The target is the ribonuclease VapC from Alphaproteobacteria.

Target sequence: MAGALLDTHALYWAVSGESRLSSQAVTVFGQSQTDGRLFISPISAWEMSLAAQKRVNALNFGNLSLEEWFSRARKQILFRPLPITQRIAIEAATVAKDTGHRDPADCYMIATARVRKIPVITRDAVILKIAASGYVSAIAC

Starting minibinder sequence: MSKKERALELLKELAEELKDNKDMSEIIKYATIAVKRGRYHPAGVLMKHVAQVDDKKAKKIAKRIEKVLAED

This is the structural model for those sequences.
Amino acid sequence: MAGALLDTHALYWAVSGESRLSSQAVTVFGQSQTDGRLFISPISAWEMSLAAQKRVNALNFGNLSLEEWFSRARKQILFRPLPITQRIAIEAATVAKDTGHRDPADCYMIATARVRKIPVITRDAVILKIAASGYVSAIAC
Amino acid sequence: MSKKERALELLKELAEELKDNKDMSEIIKYATIAVKRGRYHPAGVLMKHVAQVDDKKAKKIAKRIEKVLAED
């Protein structure tokens, strides 16, 4: 399988090391990074920005602004952002219809993975359940 | 020895220590490739994950590699 998409928490954990990732996920992460096919979505920047606005933010950026955090993260794990194209946006709406799961961030993640034909590295139980039916490829992290 | 050479020597030692761990051996392989390419930060991230292994000697070696890779 060529390449992988990190969901928001997987990205955070890969950079921070705050949670132990599965051996399978780290292997795919390392291979994808080596091949130049480790990807993230701009939706993760949106999700992390929203998390930073909450009174209780579980994500630790240290003394960095979010922009500084992403700049350093890119150097640390060599990911490439995949833009949200018109095709992906249309697919995200189809995902919501097909699965009944209407969280926009998850729909965009699933749509990106489907259009680009790569797995999502995730611990989200809902995405993993959707993946179990074959709707999207996923790697539990 | 250079930073690259020191990291590669330690990675060889780490690979030997974890040779029976198929998943960690593969991760060590990717870290080695990264170091050979001069990509020290990415290799350090992989070592951070290897350092979570329940092998005390391997953990120590992985943490030492992290420190070497972080040197200016």

All structures and effects on binding described here are computational predictions, and none has been measured in the laboratory.

## Mutant 1: Pro42Tyr

The Pro42Tyr mutant is predicted to associate with the target far less readily than the template, meaning the best design so far, which here is the starting sequence. In helix 3 of the binder, Pro42 rests against target Gln76 and Leu78. With tyrosine in its place, the complex cannot be modelled with confidence. The large phenolic ring may be hard to accommodate, and the template is unchanged.

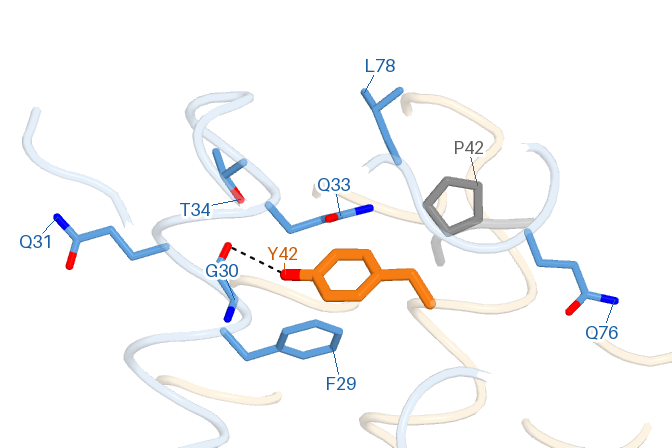
Pro42Tyr, with the old side chain in gray, the new one in orange, and target residues including Phe29, Gln76 and Leu78 in blue. Only one of the repeated predictions is pictured each time, with dashes for its possible hydrogen bonds; the description keeps to bonds found in a majority of the models.

## Mutant 2: Val45Ile

With Val45Ile, predicted affinity is improved. Valine at this helix 3 position contacts target Phe29, Gln76 and Ile77, whereas isoleucine, one carbon larger, contacts Ala14 and Phe29. Nearby, binder His41 gains a hydrogen bond to the backbone of target Ala14 and a contact with Ile77, and target Phe29 exchanges binder Leu46 for Pro42 as a partner. The benefit may come from fuller nonpolar packing or from these adjustments. Ile45 is carried forward.

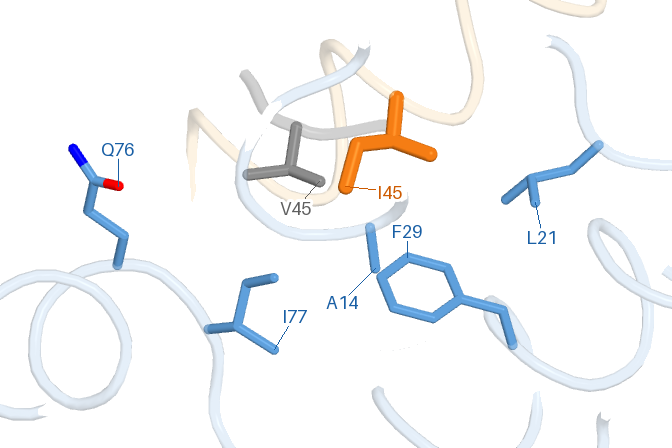
Val45Ile beside target Ala14, Leu21, Phe29, Gln76 and Ile77.

## Mutant 3: Gln52Tyr

Given Gln52Tyr, modelled binding drops. Both side chains lie against target Arg20 from helix 3, so the contact changes are elsewhere. Binder His41 loses its hydrogen bonds to the target backbone at Ala14 and Val15, along with its contact with Ile77. Binder Pro42 and Leu46 regain target Leu78 and Phe29, respectively, but this apparently does not compensate. Gln52 is retained.

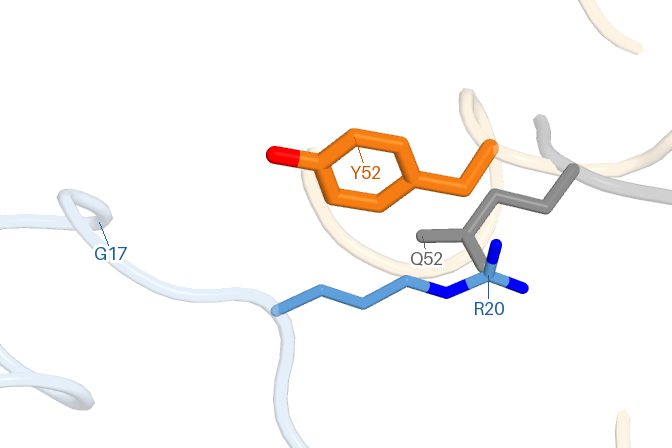
Gln52Tyr with target Gly17 and Arg20.

## Mutant 4: Gln52Asp

As long as it carries Gln52Asp, the binder is expected to underperform the template by a wide margin. Glutamine packs against target Arg20, and aspartate forms a salt bridge with it, so the contacts alone do not explain the loss. One possibility is that the ion pair fails to repay the cost of stripping water from a short, charged side chain. The substitution is set aside.

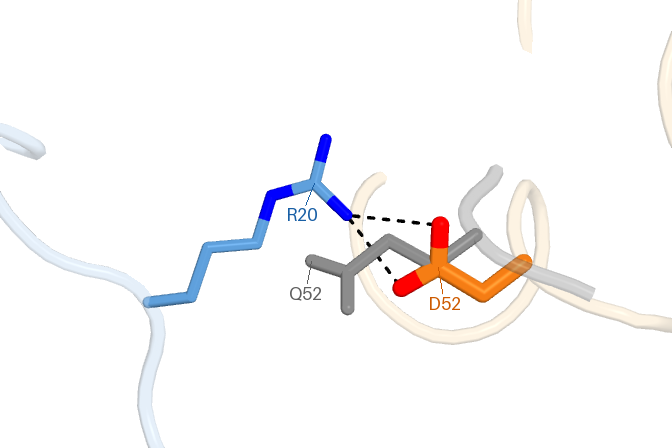
Gln52Asp next to target Arg20.

## Mutant 5: Pro42Val

Pro42Val is flagged by the prediction as probably tighter than the template. Valine touches the same target residues that proline now does, Phe29, Gln33 and Ile77, so no new partner accounts for the gain. Its compact, branched side chain may fit this largely nonpolar patch more closely, and it restores a backbone amide hydrogen that could benefit helix 3. Val42 joins Ile45 in the template.

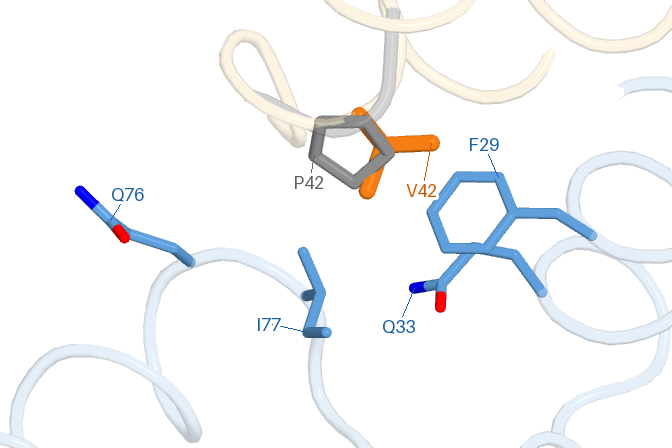
Pro42Val among target Phe29, Gln33, Gln76 and Ile77.

## Mutant 6: His41Phe

The His41Phe mutant looks like an improvement in predicted binding. In helix 3 of the template, histidine forms a hydrogen bond to the backbone of target Val15 and leans on Gln76. Phenylalanine gives up that bond but packs against Val15, Gln76 and Ile77 together. Covering the two aliphatic target residues with a nonpolar ring seems to be worth more than the polar interaction, and Phe41 is carried forward.

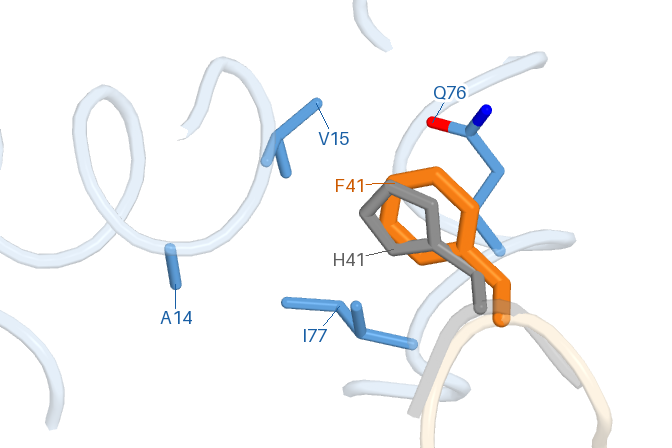
His41Phe with target Ala14, Val15, Gln76 and Ile77.

## Mutant 7: Lys48Glu

The Lys48Glu mutant is computed to associate about as readily as the template. Lys48, in binder helix 3, only grazes target Gly17, and glutamate has no persistent partner on the target. Tolerance of a full charge reversal suggests that this side chain mostly faces solvent. The template keeps lysine.

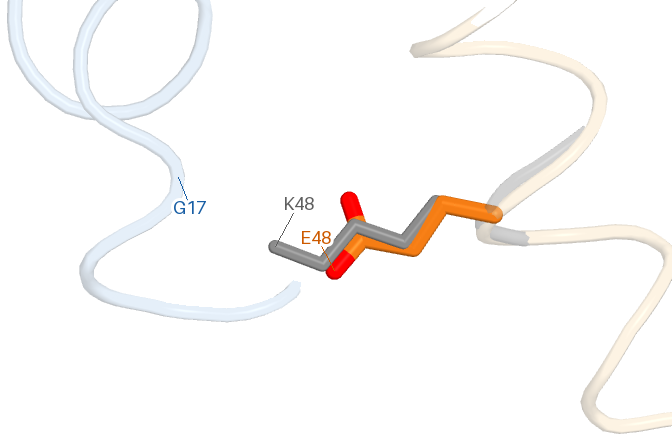
Lys48Glu near target Gly17.

## Mutant 8: Tyr30Thr

With Tyr30Thr, predicted affinity is severely compromised. From binder helix 2, tyrosine spreads across Gly30, Gln31 and Thr34 of a target helix, whereas threonine reaches only Gly30. Binder Leu46 also loses target Phe29 and Gly30, although binder Glu26 gains a hydrogen bond to target Gln31. Glycine leaves an open patch on a helix surface, and threonine is probably too short to cover it. Tyr30 stays.

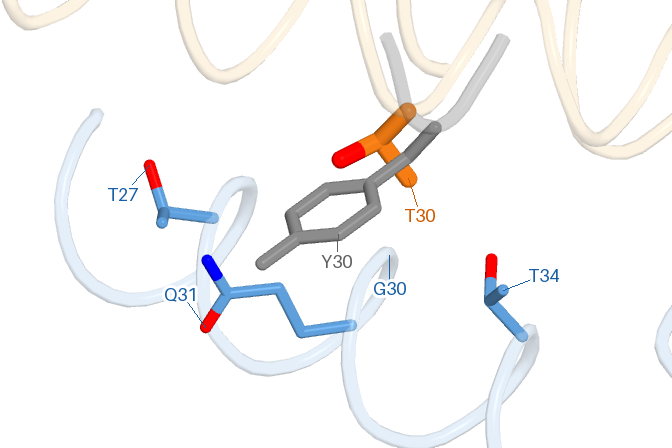
Tyr30Thr opposite target Thr27, Gly30, Gln31 and Thr34.

## Mutant 9: Tyr30Leu

Given Tyr30Leu, modelled binding stays about level. Leucine preserves the contacts with target Gly30 and Gln31 and trades Thr34 for Thr27. Binder Glu26 leaves target Thr27 and forms a hydrogen bond with Gln31, while binder Leu46 loses target Gly30. Set beside the threonine result, this suggests that the position needs nonpolar bulk, which need not be aromatic. With no advantage to leucine, tyrosine remains.

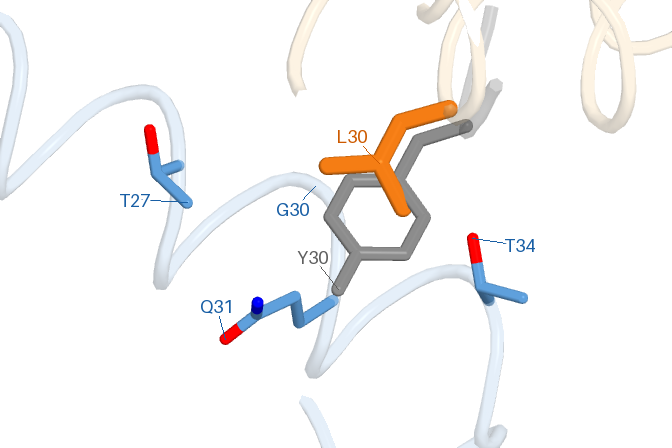
Tyr30Leu opposite target Thr27, Gly30, Gln31 and Thr34.

## Mutant 10: Ile27Thr

With Ile27Thr included, the binder is expected to underperform the template. Isoleucine in helix 2 sits against target Val26 and Thr27, which the new threonine only brushes, and neighbouring binder Glu26 loses its own contact with target Thr27. Threonine keeps the branched shape but is smaller and more polar, which probably loosens the packing. Ile27 is retained.

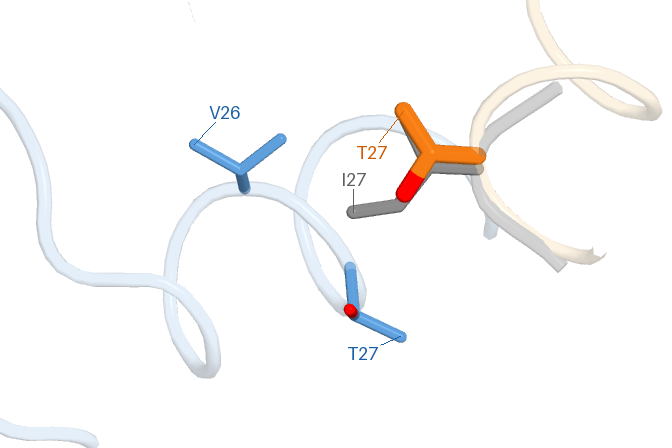
Binder Ile27Thr with target Val26 and Thr27.

## Mutant 11: Ala58Gly

Ala58Gly is probably indistinguishable from the template in predicted affinity. The position lies in binder helix 4, and neither residue makes a lasting contact with the target. Glycine generally destabilizes helices, but any such cost is not apparent here. The template is unchanged.

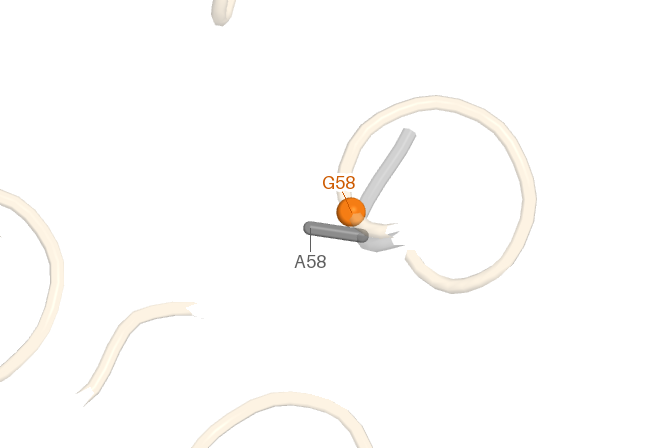
Ala58Gly, with no target residue close enough to be drawn.

## Mutant 12: Phe41Asn

The Phe41Asn mutant looks like a step backward in computed binding. Of the three target residues under the phenyl ring, asparagine keeps Gln76 and loses Val15 and Ile77. Binder Tyr30 also parts from target Thr34. As with histidine, the comparison suggests that position 41 contributes by covering nonpolar surface, which a small amide does poorly. Phe41 stays.

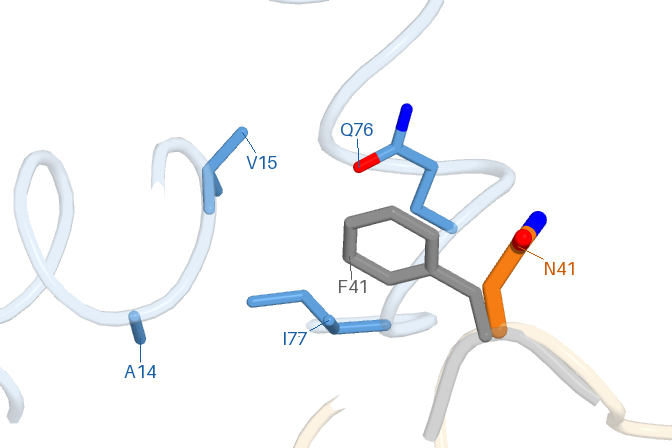
Phe41Asn with target Ala14, Val15, Gln76 and Ile77.

## Mutant 13: Ile45Thr

The Ile45Thr mutant is predicted to associate far less readily than the template. Threonine still touches target Phe29, as isoleucine does, and the only contact lost is between binder Val42 and target Ile77. The size of the penalty may reflect a hydroxyl placed in nonpolar surroundings, together with less hydrocarbon against the aromatic ring. Ile45 is retained.

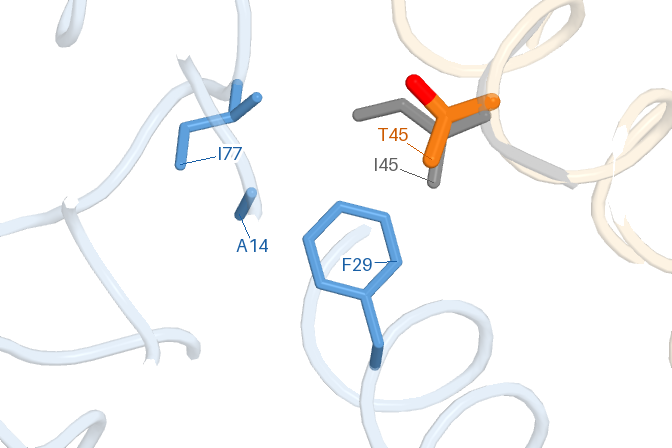
Ile45Thr beside target Ala14, Phe29 and Ile77.

## Mutant 14: Arg39Leu

With Arg39Leu, predicted affinity is essentially unaltered. From this binder loop, either side chain rests on target Leu78, and the mutant loses only the contact between binder Leu46 and target Gly30. Arginine plausibly acts here through its aliphatic stem, which leucine can imitate, with little contribution from its charge. The template keeps arginine.

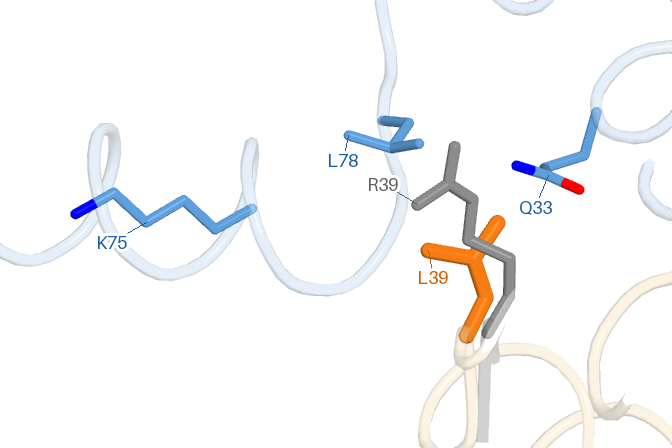
Arg39Leu with target Gln33, Lys75 and Leu78.

## Mutant 15: Ile27Phe

Given Ile27Phe, modelled binding drops sharply. Phenylalanine keeps the contacts with target Val26 and Thr27 and adds Ser23. However, binder Glu26 loses target Thr27, and binder Leu46 loses both Phe29 and Gly30 of the target. The larger ring may prop the two surfaces apart, gaining one local contact at the expense of the surrounding fit. Isoleucine remains.

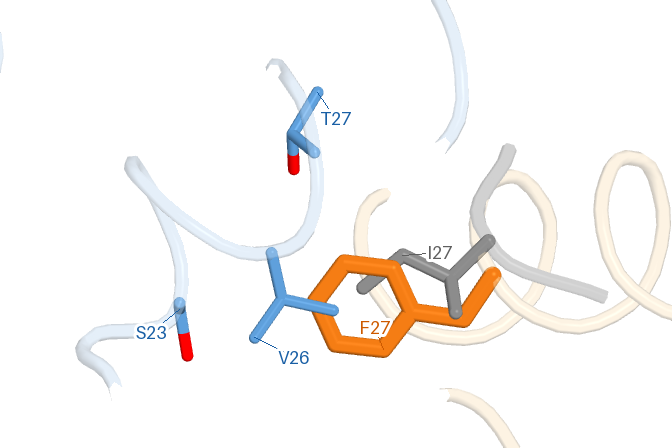
Binder Ile27Phe with target Ser23, Val26 and Thr27.

## Mutant 16: Lys48Arg

When it carries Lys48Arg, the binder is expected to track the template closely. Lysine skims target Gly17, and arginine extends this to an equally faint contact with Ala14. Since lysine, glutamate and arginine all perform alike, position 48 appears peripheral to the interface. The substitution is not carried forward.

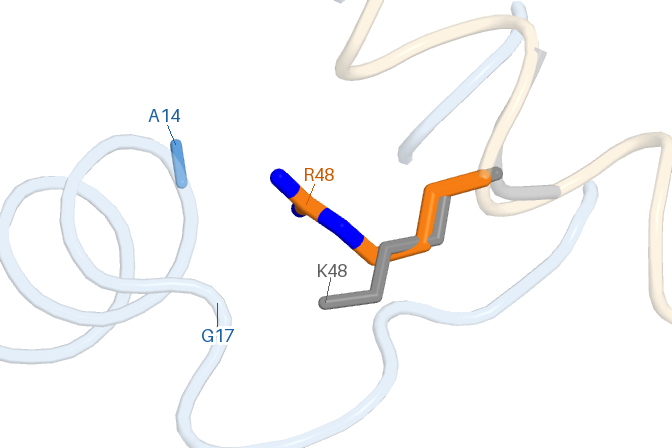
Lys48Arg near target Ala14 and Gly17.

## Mutant 17: Tyr30Lys

Tyr30Lys is flagged by the prediction as probably much looser than the template. Tyrosine covers target Gly30, Gln31 and Thr34, but the lysine mutant has no reliable placement from which to read contacts. Because leucine is tolerated, loss of the ring is an unlikely explanation, and the cost of burying a charge against the target helix is more plausible. Tyr30 is retained.

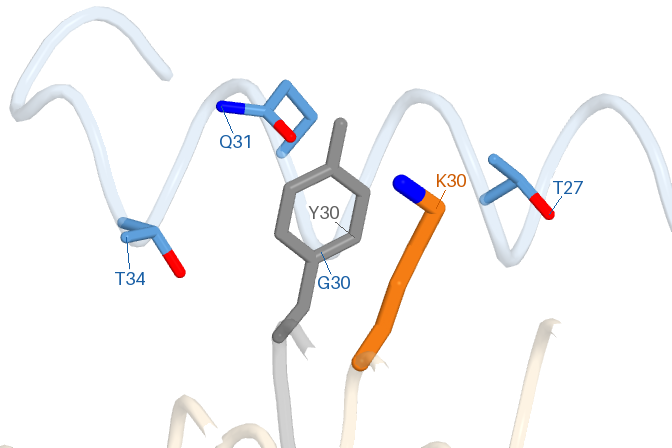
Tyr30Lys with target Thr27, Gly30, Gln31 and Thr34.

## Mutant 18: Leu46Lys

The Leu46Lys mutant looks like a large step backward in predicted binding. Leucine in binder helix 3 lies against target Phe29 and Gly30, whereas with lysine the arrangement of the complex is uncertain. Neither target residue offers a countercharge, so a lysine buried there would probably be costly. The template keeps leucine.

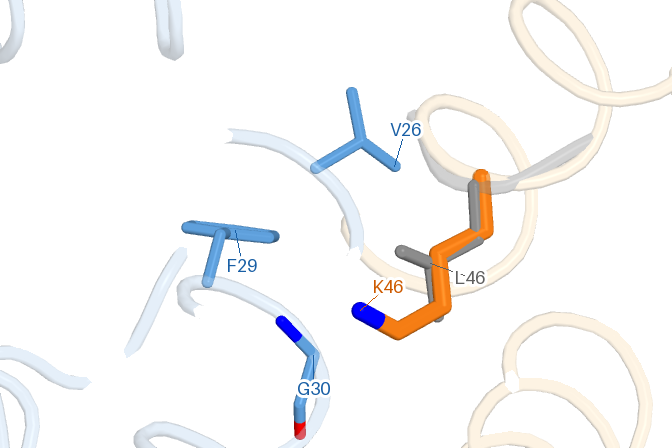
Leu46Lys laid onto the pose of the template, with target Val26, Phe29 and Gly30.

## Mutant 19: Val42Phe

The Val42Phe mutant is computed to associate less readily than the template. Phenylalanine retains target Phe29, Gln33 and Ile77 and also reaches Gly30, but binder Leu46 loses that same glycine and binder Phe41 loses target Val15. The ring seems to crowd its neighbours, a reading consistent with the earlier result for tyrosine at this position. Val42 stays.

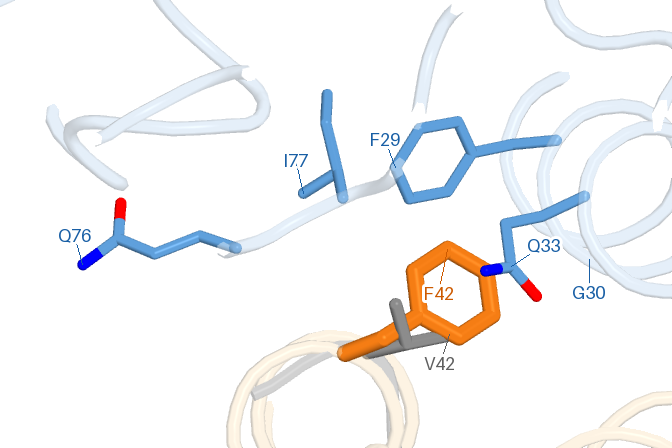
Val42Phe among target Phe29, Gly30, Gln33, Gln76 and Ile77.

## The resulting design and its interface

The best design overall is His41Phe+Pro42Val+Val45Ile. It is predicted to bind far better than the starting design, and its interface is modelled with confidence.

Final sequence: MSKKERALELLKELAEELKDNKDMSEIIKYATIAVKRGRYFVAGILMKHVAQVDDKKAKKIAKRIEKVLAED

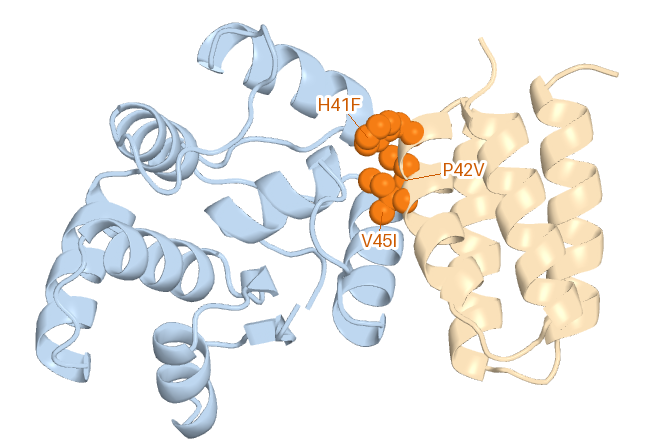
The whole final complex, with the target in pale blue, the binder in pale orange and the side chains of His41Phe+Pro42Val+Val45Ile as orange spheres.

The predictions favor a closely fitted nonpolar face on binder helix 3, centred on target Phe29. Among the residues tried, position 41 does best with phenylalanine over target Val15, Gln76 and Ile77, and position 42 with a compact valine against target Phe29, Gln33 and Ile77. Binder Ile45 and Leu46 complete the aliphatic packing around Phe29. On helix 2, the predictions favor a medium-sized aliphatic residue at position 27, against target Val26 and Thr27, and tyrosine or leucine at position 30, over target Gly30.

Around this core, glutamine is preferred to tyrosine or aspartate at binder position 52, where it forms a hydrogen bond with target Arg20 in the final model. Binder Arg37 and His49 make hydrogen bonds to the target's Thr34 backbone and to Ser23, respectively, though no mutant tests their importance. Binder positions 39, 48 and 58 tolerate the substitutions tried.

The predictions argue against lysine at binder positions 30 and 46, small polar residues at 27, 30, 41 and 45, and aromatic rings at 27 and 42. An added contact or salt bridge does not by itself improve predicted binding, which appears to depend more on filling the available space without displacing neighbouring side chains.